The target was a PIN domain from Gammaproteobacteria, a fold commonly found in ribonucleases. The site spanned its N-terminus, a strand near its C-terminal end, and neighboring helices and loops.

Target sequence: MIDYILDTNICIYVVKKKPITAFSRFSHIPSCHMAISVITYGELLYGANKSQYRHKSLSVLNNFIALTQVIQIDKNVAKHYGEIKADLSKKGQIISDNDLWIAAHVRSLDATLVSNNLKEFERVQGLKTENWVE

Starting nanobody (VHH): QVQLQESGGGLVQAGGSLRLSCAASGIAIKDYRSAWYRQTPGKQRERIAIIGRYGGTQYVDSVKGRFTISRDDAKNTMYLQMNSLIPEDTAVYYCNLEDLNGGILLEFWGRGTQVTVSS

Numbering is sequential along each chain, and all mutations were in the binder. Nothing here was tested at the bench: structures and outcomes alike are model predictions.

The first step was Gln58Phe in CDR2. Gln58 had rested against target Met1 and Leu109 and hydrogen-bonded to the Ile2 backbone. Relative to the starting design, the predicted outcome was a large loss. The variant could not be placed reliably on the target, perhaps because a phenyl ring is bulkier and cannot supply that hydrogen bond.

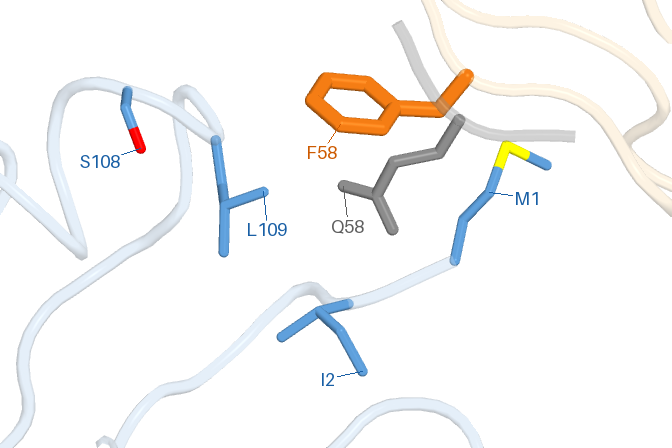
Gln58Phe near target Met1, Ile2 and Leu109, with the old side chain gray, the new one orange and target residues blue. Only one of the repeated predictions is pictured each time, with dashes for its possible hydrogen bonds; the text counts only contacts that most of the models share.

Next came Asp99Asn/Gly102Arg in CDR3, where Asp99 had grazed target Lys128, and Gly102 had grazed Thr129 and Glu130. The pair was predicted to favor binding and became the current lead. Arg102 formed a salt bridge with target Glu122 and a backbone-to-backbone hydrogen bond with Thr129, while Asn99 stayed marginal. The arginine seemed the likelier contributor, though neither mutation was tried alone.

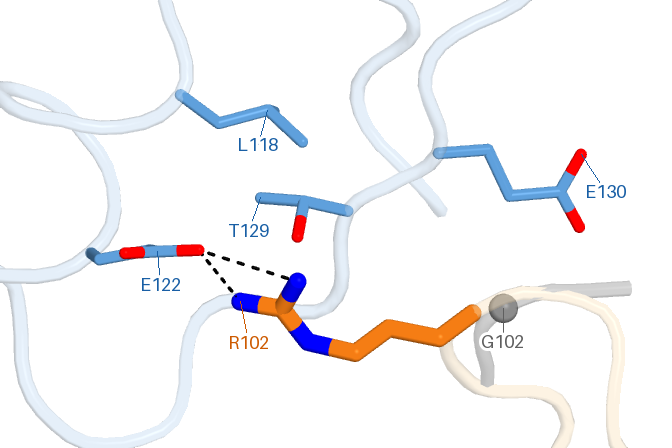
Gly102Arg with target Leu118, Glu122, Thr129 and Glu130.

Gly56Ala changed a CDR2 residue in faint contact with target Asn76 and Ser108. Predicted recognition was better, and the mutation was carried forward. The contacts did not explain this: Ala56 touched the same residues just as lightly, and binder Gln58 lost its packing on target Leu109. Alanine may have steadied the loop by limiting backbone freedom.

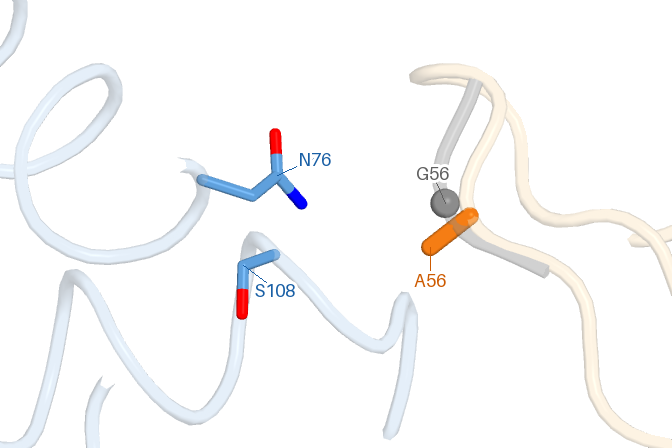
Gly56Ala beside target Asn76 and Ser108.

Gly103Asn replaced a CDR3 glycine that brushed target Thr129 and Glu130. Against the current lead, the computed result was a loss. Asn103 found no lasting partner, and binder Arg53, Leu100 and Asn101 lost contacts with target Lys128, Tyr4 and Thr129, respectively. The loop may have needed a backbone shape that glycine adopts most easily.

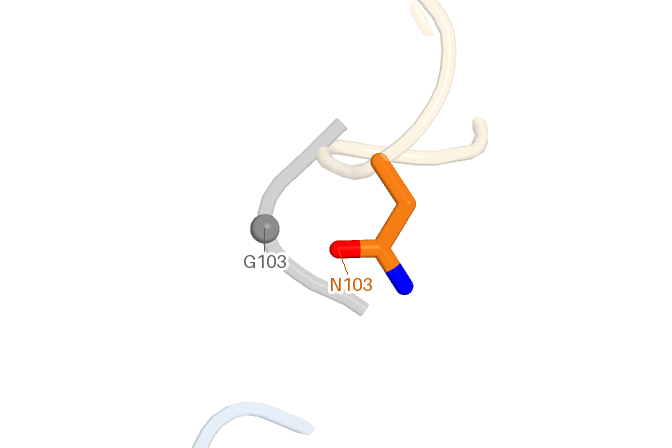
Gly103Asn with the old binder laid onto the new pose and no target residue near enough to draw.

The following step was Arg53Asn/Tyr54Trp/Leu100Gln. In CDR2, Arg53 had salt-bridged target Asp110, hydrogen-bonded to the Gly126 backbone and leaned on Lys128, while Tyr54 lay against His80 and Arg107. In CDR3, Leu100 had packed against target Tyr4, its backbone bonded to Thr112. The combination strongly disfavored binding in the model.

Trp54 added packing on target Asp110 and Gly126, and Gln100 added hydrogen bonds to Tyr4 and Glu130. However, Asn53 kept only packing and a backbone bond with Asp110, and binder Arg102 lost its bridge to target Glu122. The missing charge pairs probably outweighed the additions, although no single mutation could be blamed.

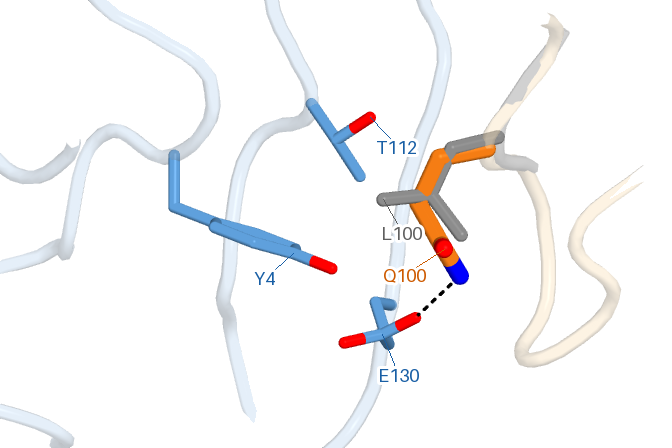
Leu100Gln with target Tyr4, Thr112 and Glu130.

Gly103Arg returned to the glycine beside target Thr129 and Glu130. Modelled recognition was poorer. Arg103 made no stable contact, binder Leu100 let go of target Tyr4 and Thr112, and binder Asn101 came off Lys128. Binder Arg33 gained a hydrogen bond to the target's Asp110 backbone but approached the like-charged Lys128. As with asparagine, a side chain here seemed to unsettle neighboring contacts.

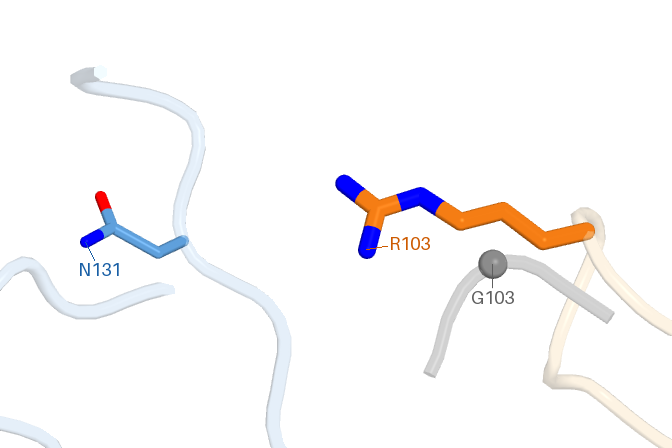
Gly103Arg near target Asn131, with the old binder laid onto the new pose.

In Ile29Leu/Asp31Asn/Leu100Arg, the two CDR1 positions had no consistent target contact, while Leu100 held target Tyr4 and Thr112. The predicted outcome was a gain, making this the current lead. Arg100 kept both interactions and added a hydrogen bond to Tyr4, plausibly because arginine combines a long aliphatic stem with a polar tip. Binder Arg33 also bonded to the target's Asp110 backbone. Leu29 and Asn31 stayed off the interface, but an indirect contribution remained possible.

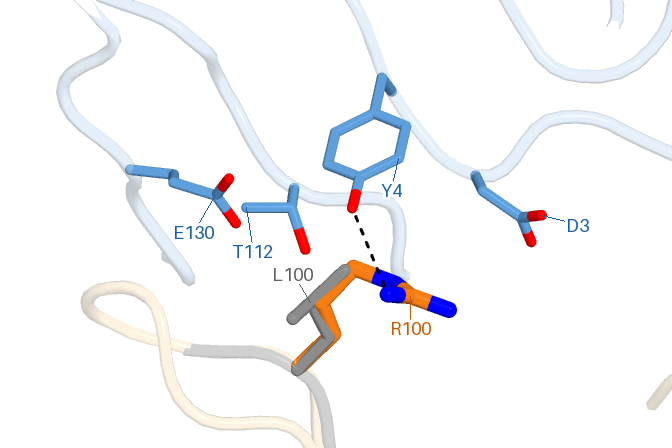
Leu100Arg with target Asp3, Tyr4, Thr112 and Glu130.

Arg100Tyr/Gly103Asn replaced that arginine on target Tyr4 and Thr112, along with the glycine skimming Thr129 and Glu130. It was predicted to disfavor binding. Tyr100 lost the hydrogen bond to Tyr4 but formed others with target Arg25 and Glu130, and both new residues packed against Glu130. Since Gly103Asn had already scored as a setback alone, the tyrosine was not necessarily responsible.

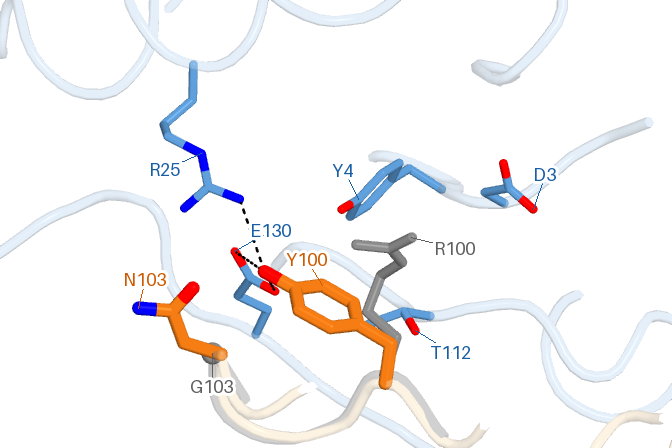
Arg100Tyr/Gly103Asn with target Asp3, Tyr4, Arg25, Thr112 and Glu130.

Tyr59Ser shortened a CDR2 side chain that only skirted target Met1. Predicted recognition was intact, and the current lead was retained. Ser59 made the same slight contact, suggesting that the ring had contributed little.

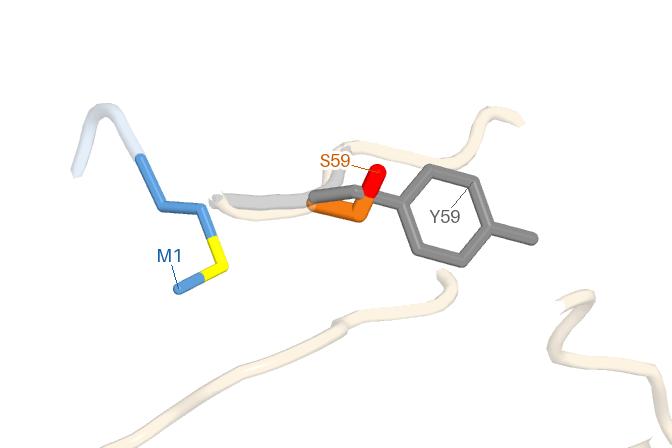
Tyr59Ser near target Met1.

Then came Tyr54Arg/Asn101Asp. Tyr54 had lain against target His80 and Arg107, while Asn101 in CDR3 had rested on Lys128 and hydrogen-bonded to the Thr129 backbone. The computed outcome was a loss. Asp101 preserved its contacts. Arg54 kept His80 and gained a salt bridge to target Glu83, but traded packing on Arg107 for a like-charge approach. That repulsion was a plausible cause, though it was not isolated.

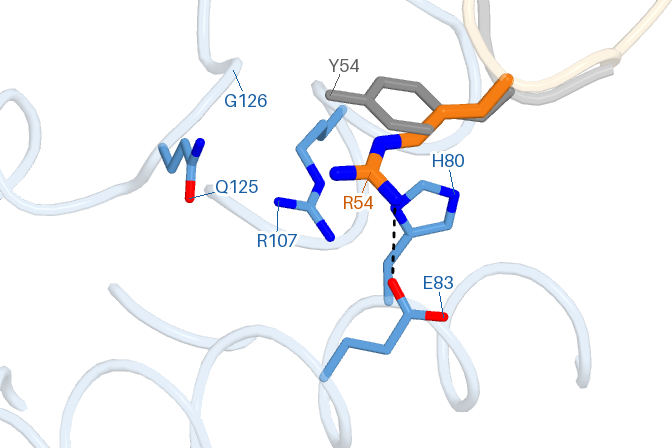
Tyr54Arg with target His80, Glu83 and Arg107.

Ala28Leu/Asn31Asp/Leu106Arg altered two CDR1 positions and one in CDR3, none regularly touching the target. Its influence on predicted binding was neutral, and it was not kept. The replacements also stayed clear of the target, which probably explained the indifference.

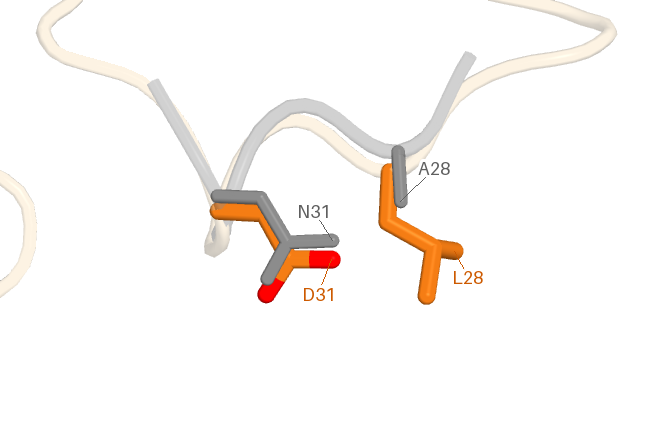
Ala28Leu/Asn31Asp, with no target residue near enough to draw.

Tyr32Trp enlarged a CDR1 residue at the fringe of target Asp110. Modelled recognition was essentially unchanged, so the current lead stood. Trp32 made no persistent contact, so its larger ring apparently went unused.

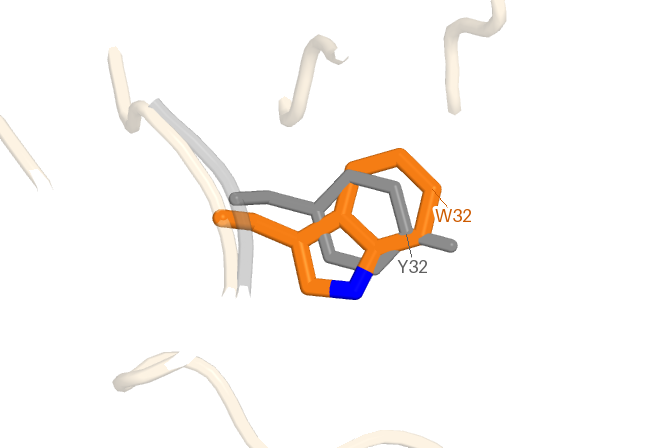
Tyr32Trp, with no target residue in drawing range.

Gly52Glu changed a CDR2 glycine that lightly touched target Asp110. The predicted outcome was a heavy loss, and no dependable binding pose emerged. Glutamate would likely have crowded this spot and set a negative charge beside the aspartate.

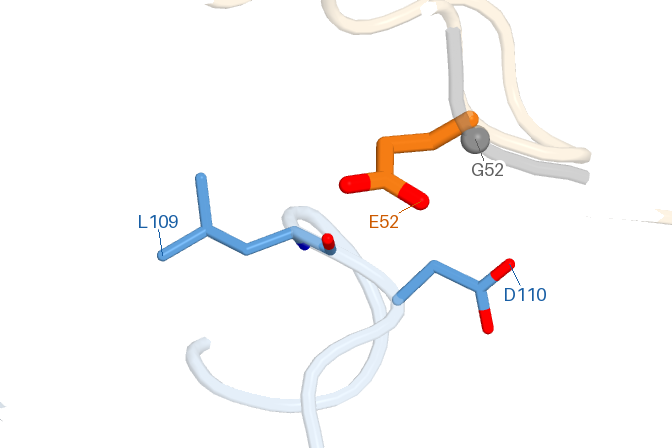
Gly52Glu beside target Leu109 and Asp110.

Arg53Trp/Gln58Val/Arg100Trp replaced the binder's partners for target Asp110, Gly126 and Lys128 (Arg53), Met1 and Ile2 (Gln58), and Tyr4 and Thr112 (Arg100). Together they were predicted to disfavor binding severely. The model settled on no trustworthy complex. Swapping polar anchors for hydrophobic side chains probably removed too much bonding, but the individual effects could not be separated.

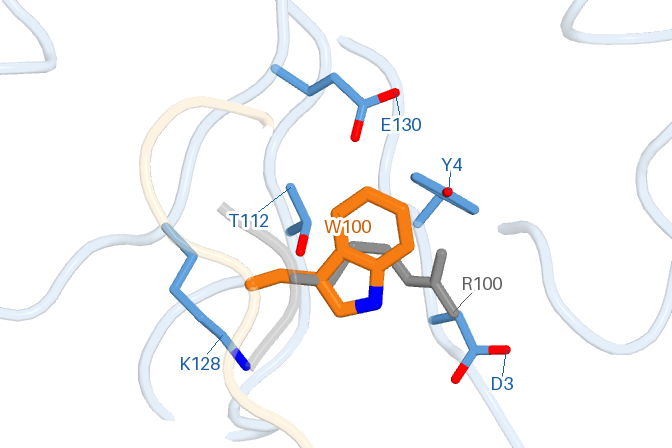
Arg100Trp near target Asp3, Tyr4, Thr112, Lys128 and Glu130, with the variant laid onto the earlier design's pose.

Ala56Gly/Arg100Leu restored two starting residues, replacing the alanine near target Asn76 and Ser108 and the arginine bonded to Tyr4 and Thr112. Predicted recognition was much poorer. Gly56 remained marginal, and Leu100 merely packed against Thr112. Binder Arg33 lost its bonds to the target's Leu109 and Asp110 backbone, and binder Asn101 slipped off Lys128. This suggested that Ala56, Arg100 or both supported the wider interface.

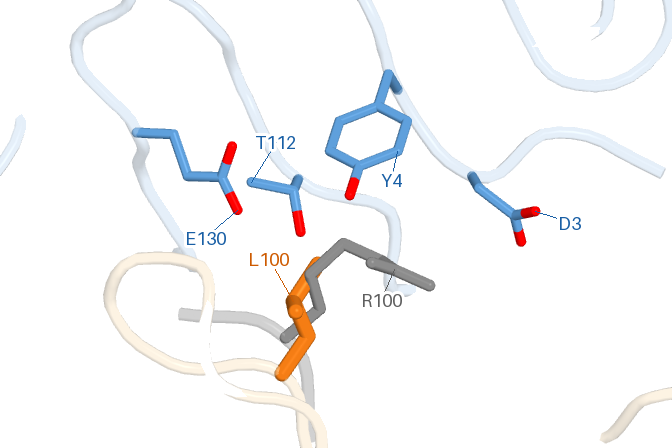
Arg100Leu with target Asp3, Tyr4, Thr112 and Glu130.

The best design overall was therefore the one from the seventh step, carrying Ile29Leu/Asp31Asn/Gly56Ala/Asp99Asn/Leu100Arg/Gly102Arg. Its predicted binding was far better than the starting design's, with a confidently modelled interface.

Final sequence: QVQLQESGGGLVQAGGSLRLSCAASGIALKNYRSAWYRQTPGKQRERIAIIGRYGATQYVDSVKGRFTISRDDAKNTMYLQMNSLIPEDTAVYYCNLENRNRGILLEFWGRGTQVTVSS

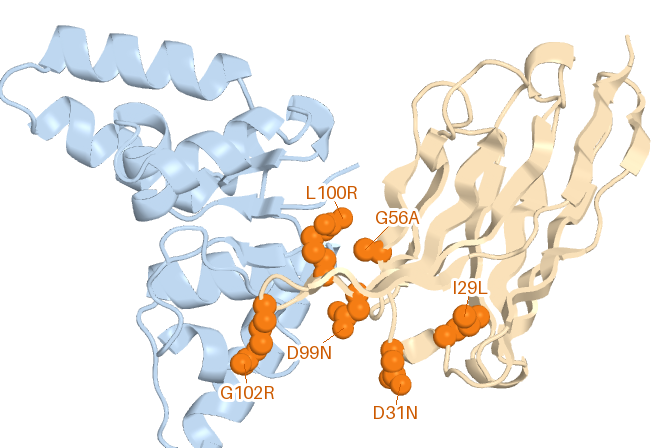
The final complex, with the target pale blue, the binder pale orange and side chains differing from the start as orange spheres.

Taken together, the predictions favored a binder that met the target's acidic residues with arginines: Arg33 and framework Arg47 at target Asp3, Arg53 at Asp110, and Arg102 at Glu122. Arg33, Arg47 and Ile50, which packed against target Met1, were never varied, so their importance was inferred from contacts alone. The preferred design also had a hydrogen-bonding glutamine at binder position 58 for the target's N-terminus and an uncharged aromatic at 54 against His80 and Arg107. In CDR3, it used a long, polar-tipped arginine at 100 on target Tyr4, with positions 100 to 102 hydrogen-bonding along Thr112 and Thr129.

The predictions also favored alanine over glycine at binder position 56, and keeping glycine at 52 and 103. They argued against an acid beside target Asp110, a positive charge facing Arg107, and hydrophobic replacements for the polar anchors, while the changes tried at binder positions 28, 31, 32, 59 and 106 appeared to matter little.